Designing a nanobody against TsaE

The target is the tRNA threonylcarbamoyladenosine biosynthesis protein TsaE from Gammaproteobacteria: MKKYLPSTEATEQFGAALWTLLPEKGVIFLQGDLGMGKTTLVRGFLRASGFKGAVKSPTFTLVEEYTLGERKIFHFDLYRLNDPEELEWIGIRDYFEQNCLCFIEWAERGTGFLPQPELIISLTAEGLGRNIRFNTVSHD

The starting nanobody, numbered sequentially along its chain, is: QVQLVESGGGLVQAGGSLRLSCAASGFTDELAILAWYRQAPGKEREWVAAIMPSVGLTKYADSVKGRFTISRDNAKNTVYLQMNSLKPEDTAVYYCYVYDDTEYWGQGTQVTVSA

Predicted complex (target, then binder):
């Protein structure tokens, strides 16, 4: 379950195409090294969902919030997290209890404090482009 | 090269059912996104349902949940929209849609639901 994305534009367009499929609520893990296009994918999704403002990487802010009418989307980046317990201090569970969709980059830094994701999306380098891969998570 | 051929539209009484078909050929990407859109007279085209079969994801617009079912027959490369409990509000031209590196649209098939 793999697709080649030859450019930043292709990554953004694929993100936009996911607007009709990703759940309204839940957690999605985004895997990949720095610069693999995780934020670009989220930007495409947000644009297609109707968001008009700037889409910033949450690497330094920990979380970016996007409001789309009644719907909220949170984009986390745990790269700079030193201790998973820091998630408890910021009240991360309150985010997950909301009726919202959460994208989480670098989720392994938060082990023990994150729910099981609905979907894992991975971006890896291939030549000048990227491969995107989907892994579903079974609860049964 | 992606090609889409729609069929199954027609006139039906309220409460009735129709099954739309879209023969979709020329795409081989497992992560292709398949969908149905519709456009009622004087209105903008709106999304109805989508499926990514390779990942097992489906999603429906609120206006059709519980009444419509999107599905795919991989053996025939065909996408279906089963429409049950039809209402006059469902009257529209229905378009098959595929995203596989770019967007592809069918020609549309008319569905008319009489009171």

All structures and binding effects described here are predictions, and none has been measured.

Problem: What happens when the nanobody takes I33→V in CDR1 together with A50→I in CDR2?

Solution: The pair is predicted to be strongly deleterious. In the starting design, I33 rests on the target's helix at A17, L18 and L21, and A50 meets the same helix at T20 and L21. The variant yields no reliable complex. Shrinking one side chain while enlarging the other may spoil a close fit, though either swap could be responsible.

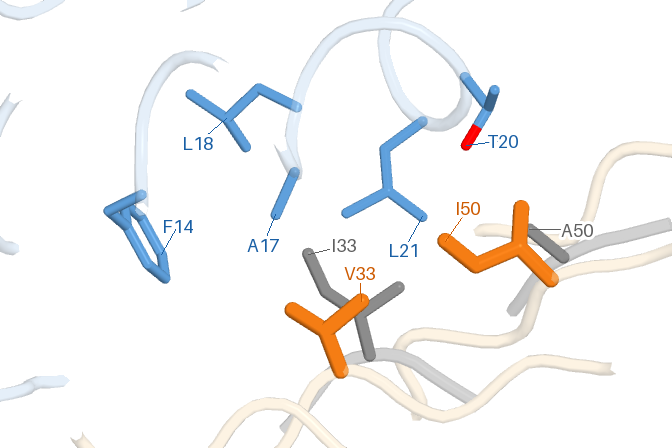
I33→V and A50→I near target A17, L18, T20 and L21, with old side chains in gray, new ones in orange and target residues in blue. Each close-up shows one of several predicted models, with close polar atoms joined by dashes; the text counts only contacts that most of the models share.

Problem: How does M52→L in CDR2 fare?

Solution: This variant is predicted to bind more weakly. Both side chains lie against target L21, so the contacts don't explain the loss. Slender, flexible methionine may suit this hydrophobic spot better than branched leucine.

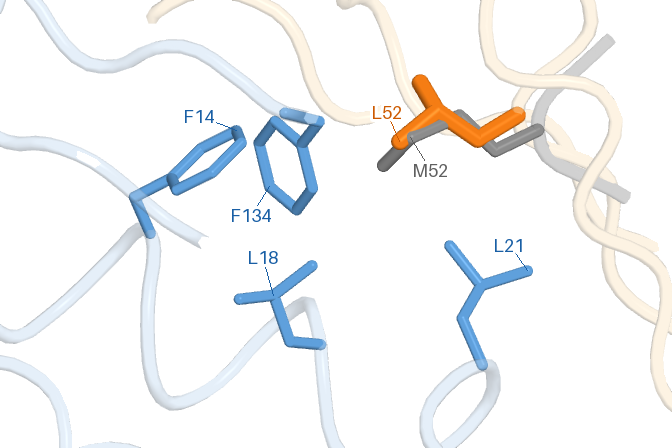
M52→L near target F14, L18, L21 and F134.

Problem: What does I33→R do in CDR1?

Solution: It is predicted to be highly deleterious, and the nanobody finds no convincing position on the target. Isoleucine covers target A17, L18 and L21, whose nonpolar side chains probably offer arginine neither enough room nor a partner for its charge.

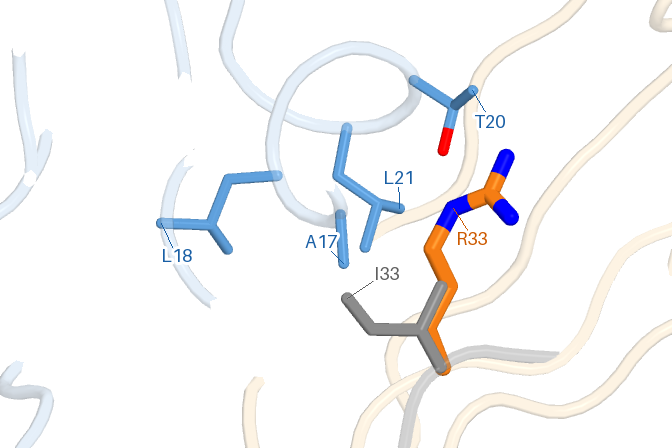
I33→R, laid onto the earlier design's pose, near target A17, L18, T20 and L21.

Problem: What is the effect of Y99→E in CDR3?

Solution: The swap is predicted to be neutral and is not kept. Glutamate touches target Q13, F14 and A17 just as tyrosine does, and the nanobody's E103 now reaches Q13 too. The tyrosine ring appears dispensable.

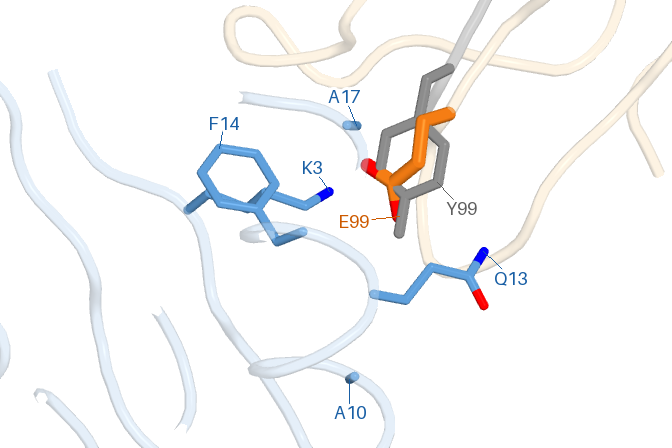
Y99→E near target K3, Q13, F14 and A17.

Problem: How does the design respond to P53→E in CDR2?

Solution: It is predicted to bind more tightly and becomes the current lead. Neither residue makes lasting contact with the target, so any explanation is indirect. Replacing rigid proline may let the loop settle differently.

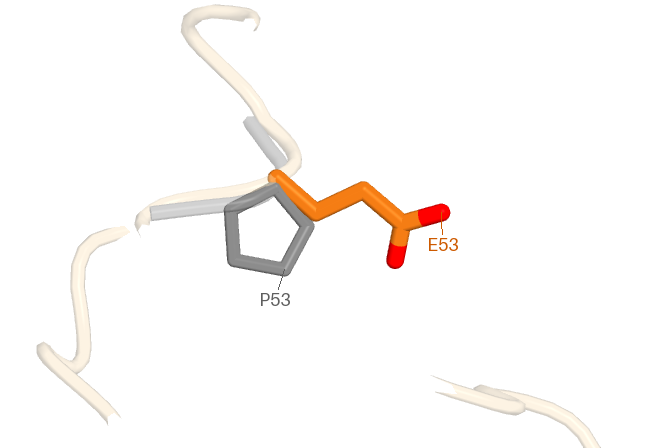
P53→E, with no target residue close enough to be drawn.

Problem: What comes of combining L57→R and K59→P in CDR2?

Solution: Predicted binding is much weaker, with no dependable model of the complex. In the current lead, L57 grazes target L21 and L119, while K59 hydrogen-bonds to the backbone of target W19 and L22 and lies along T20, L21, L22 and E24. Proline cannot donate those bonds, and arginine brings charge toward leucines, so either could do the damage.

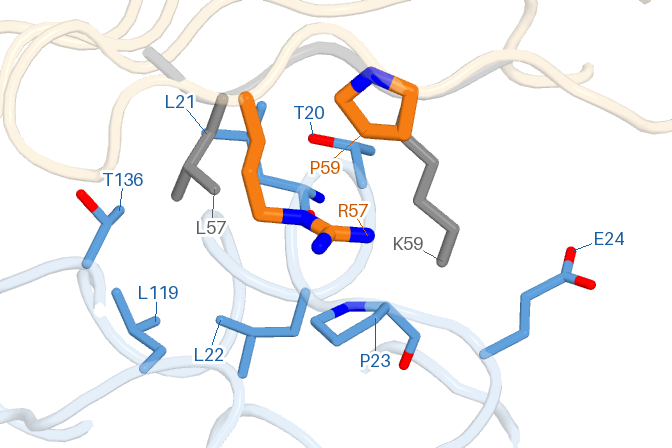
K59→P and L57→R, laid onto the earlier design's pose, near target T20, L21, L22, E24 and L119.

Problem: How do I51→F and M52→I work together in CDR2?

Solution: They are predicted to be deleterious. Position 51 only brushes target L21 with either side chain. M52 spans target L21 and F134, whereas isoleucine keeps just L21. The nanobody's L57 picks up L119 and F134, but its A50 loses T20. Methionine's reach may matter, although this round doesn't separate the swaps.

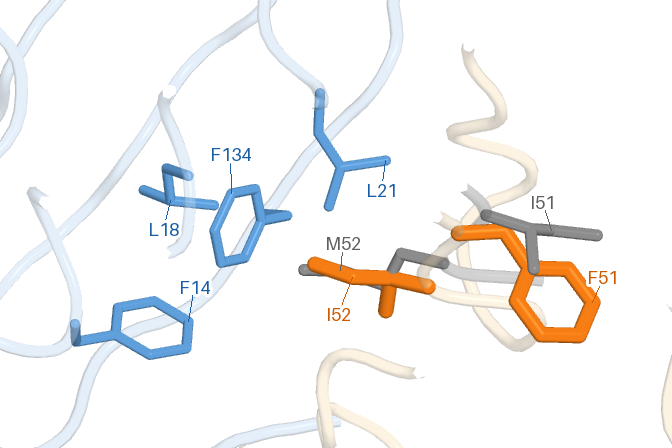
M52→I and I51→F near target F14, L18, L21 and F134.

Problem: What about M52→W in the same loop?

Solution: Tryptophan is predicted to be severely deleterious, leaving no credible bound structure. Its rigid double ring is probably too bulky where methionine meets target L21 and F134. Leucine, isoleucine and tryptophan are all hydrophobic, which suggests that shape matters here as well.

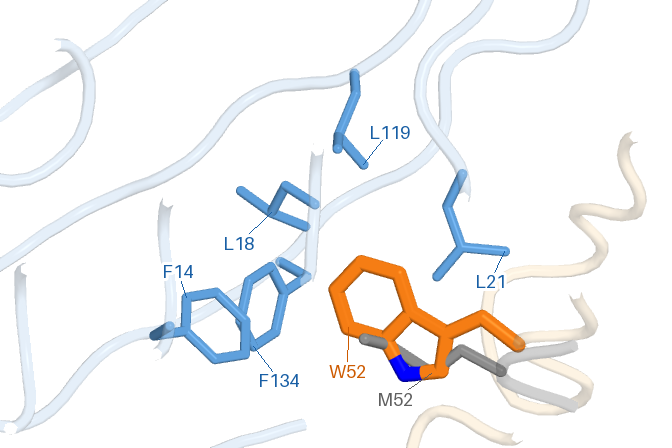
M52→W near target F14, L21, L119 and F134.

Problem: What does K59→N change in CDR2?

Solution: The predicted effect is neutral, so lysine stays. Asparagine gives up the hydrogen bonds to the backbone of target W19 and L22, but forms one to the backbone of T20 and still touches L21. Elsewhere, the nanobody's D101 gains a salt bridge to target K3, while its D100 loses a backbone bond to K3 and its S54 leaves M1. A hydrogen-bond donor may matter more at position 59 than a charge.

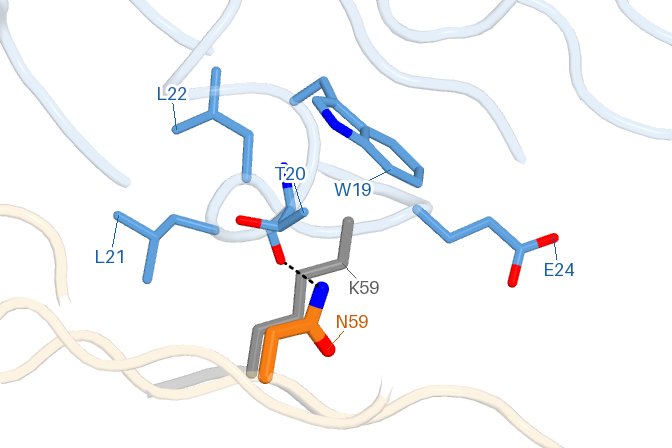
K59→N near target W19, T20, L21 and L22.

Problem: What follows from D29→F in CDR1 with Y99→W in CDR3?

Solution: The variant is predicted to bind far more weakly. D29 forms a salt bridge with target K3, and phenylalanine makes no stable contact in its place. Tryptophan adds target K3 and L5 to tyrosine's Q13, F14 and A17, but the nanobody's L31 loses K2 and F134, and its I33 loses L18. The large ring may displace CDR1, or the missing salt bridge may contribute.

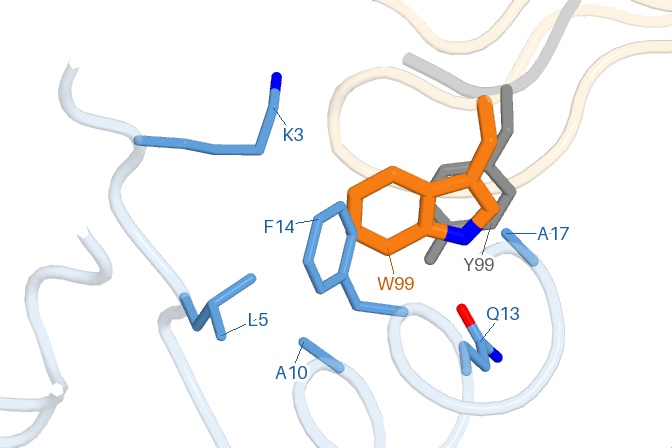
Y99→W near target K3, L5, Q13, F14 and A17.

Problem: How does I33→Y play out in CDR1?

Solution: It is predicted to be very deleterious, and no trustworthy complex emerges. Isoleucine in the current lead nestles against target F14, A17, L18 and L21. Like arginine, tyrosine is larger and has a polar tip, which this patch seems unable to accommodate.

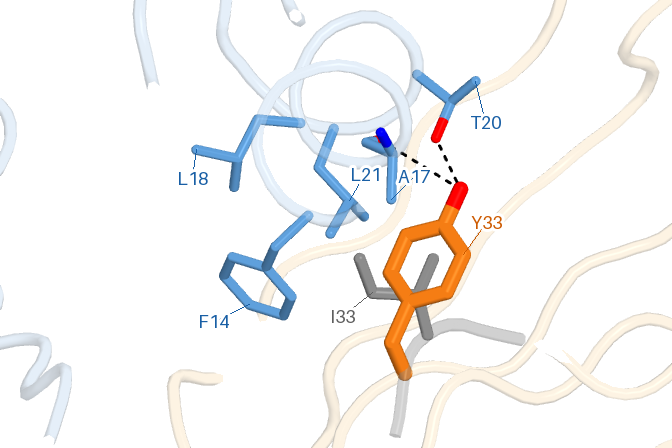
I33→Y near target F14, A17, L18 and L21.

Problem: Where does Y99→N in CDR3 take the design?

Solution: The swap is predicted to be beneficial and joins E53 in the current lead. Asparagine keeps tyrosine's contacts with target F14 and A17 and hydrogen-bonds to the backbone of Q13. The nanobody's T102 also bonds to Q13, and its L57 settles against L21. These gains apparently outweigh the losses, which include the salt bridge from the nanobody's D29 to target K3.

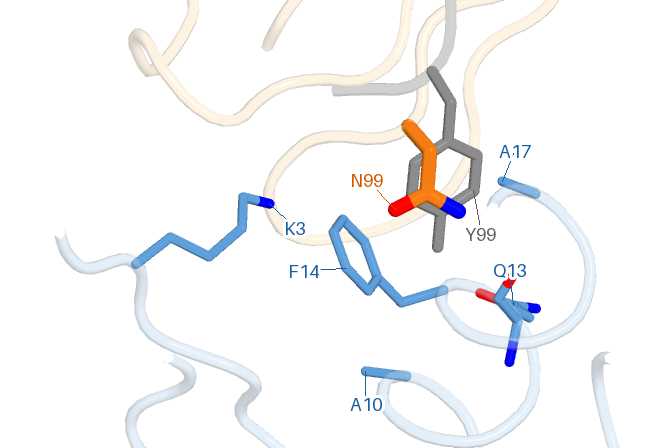
Y99→N near target Q13, F14 and A17.

Problem: What is the result of Y97→S in CDR3?

Solution: Binding is predicted to be much weaker. Tyrosine only skims target Q13 and A17, and serine has no regular contact. The nanobody's T102 loses its hydrogen bond to Q13, although its D29 regains the salt bridge to K3. Such light contact hardly explains so large a drop, so the ring may also brace CDR3.

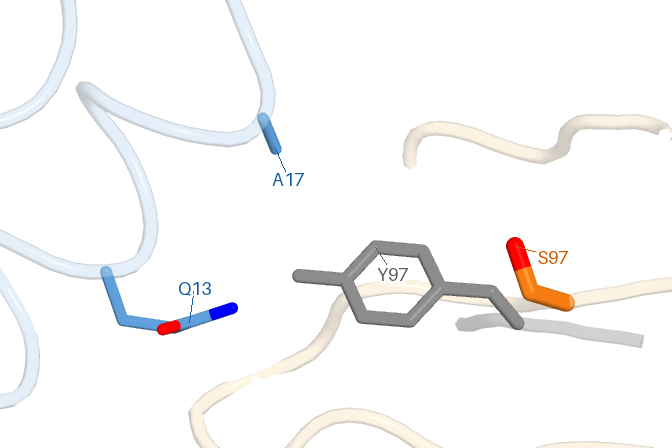
Y97→S near target Q13 and A17.

Problem: What happens with V55→I in CDR2 and E103→K in CDR3?

Solution: Together they are predicted to be strongly deleterious. Position 55 touches target F134 either way, but lysine at 103 retains little of glutamate's contact with target Q13. The nanobody's T102 loses its bond to Q13, its N99 leaves F14 and its W47 leaves W19. Like charges also draw close, with nanobody K59 near target R71 and nanobody D62 near target E24. The binder seems to shift, though neither swap is tested alone.

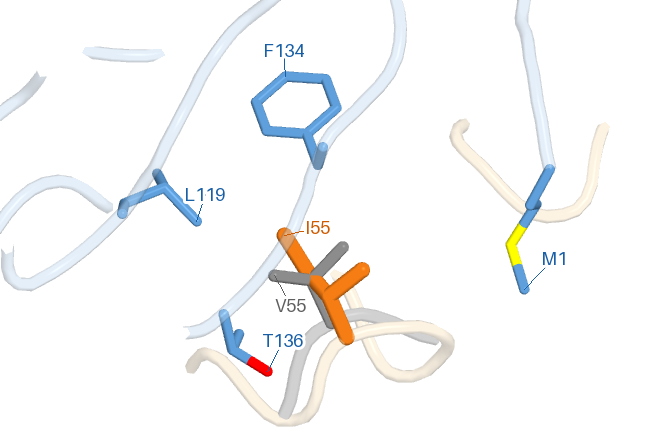
V55→I near target M1, L119, F134 and T136.

Problem: How does the design fare with T28→S in CDR1 and N99→F in CDR3?

Solution: It is predicted to bind more tightly, and both swaps enter the current lead. Serine lightly touches target K3, where threonine had no persistent contact. Phenylalanine gives up asparagine's hydrogen bond and its contact with A17, and lies against target L5, Q13 and F14. The nanobody's E30 gains a backbone bond to K3 and its V55 reaches T136, though its D62 nears the like-charged E24. A nonpolar ring plausibly suits L5 and F14, but the credit belongs to the pair.

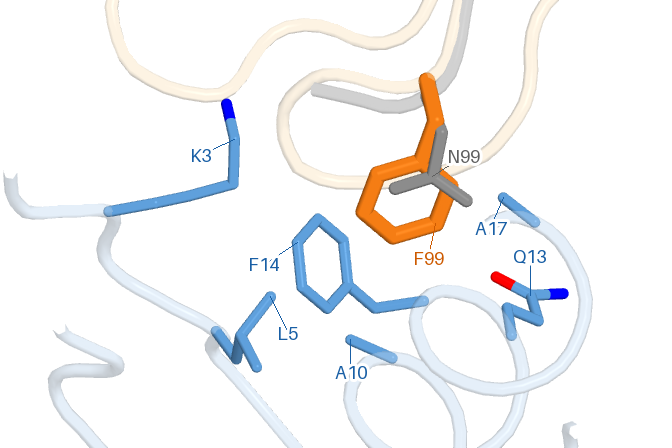
N99→F near target K3, L5, Q13 and F14.

Problem: What do I33→F in CDR1 and D101→Q in CDR3 bring?

Solution: The combination is predicted to be highly deleterious. Phenylalanine keeps target A17 and L21 but loses isoleucine's hold on F14 and L18. Glutamine rests on target Y4 and P6, which aspartate only grazes. Meanwhile the nanobody's E30 loses its backbone bond to K3, its W47 leaves W19 and its A50 leaves L21. An oversized side chain at 33 would fit the earlier rounds, though D101→Q may contribute.

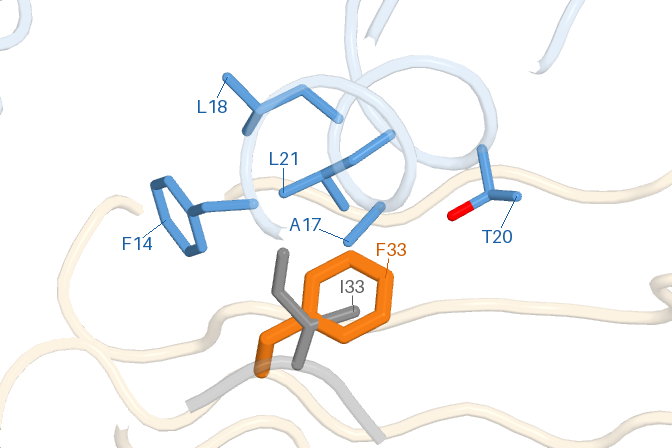
I33→F near target F14, A17, L18 and L21.

The best design overall differs from the start by T28→S, P53→E and Y99→F. It has a confidently modelled interface and is predicted to bind far more tightly than the starting nanobody.

Its sequence is: QVQLVESGGGLVQAGGSLRLSCAASGFSDELAILAWYRQAPGKEREWVAAIMESVGLTKYADSVKGRFTISRDNAKNTVYLQMNSLKPEDTAVYYCYVFDDTEYWGQGTQVTVSA

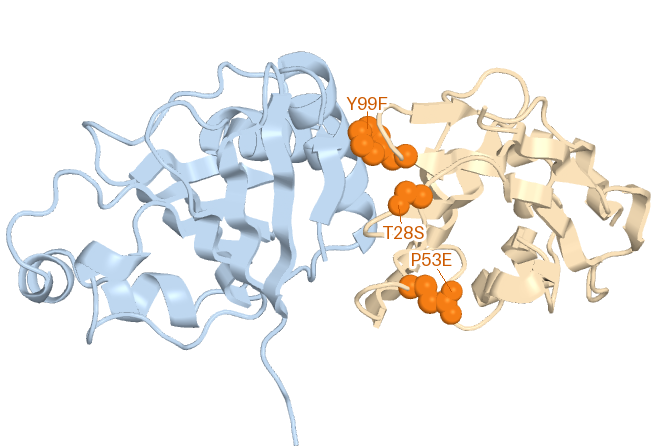
The whole final complex, with the target in pale blue, the nanobody in pale orange and the side chains that differ from the start as orange spheres.

The predictions favor a binder that closely fits TsaE's hydrophobic surface around F14, A17, L18, L21 and F134. On the nanobody, that means compact isoleucine at 33 and flexible methionine at 52, since every variant that replaces either fares worse. Around them, the nanobody's L31 covers target M1 through K3 and F134, its W47 and A50 meet the helix at W19 through L21, and its V55 touches F134 and T136.

Polar contacts border this core. Nanobody E30 and D100 make backbone hydrogen bonds to target K3, with D100 adding a salt bridge, and nanobody T102 bonds to Q13. Position 59 appears to want a donor for the target's backbone, whether lysine or asparagine. Position 99 is more accommodating, with asparagine improving on tyrosine and phenylalanine doing better still when paired with S28. Glutamate is favored over proline at 53, and tyrosine over serine at 97, although neither makes much direct contact.

The predictions argue against bulky or charged side chains at 33, and against branched or bulky ones at 52. Proline at 59, tryptophan at 99 and lysine at 103 also call for caution, though each is tested only alongside another swap.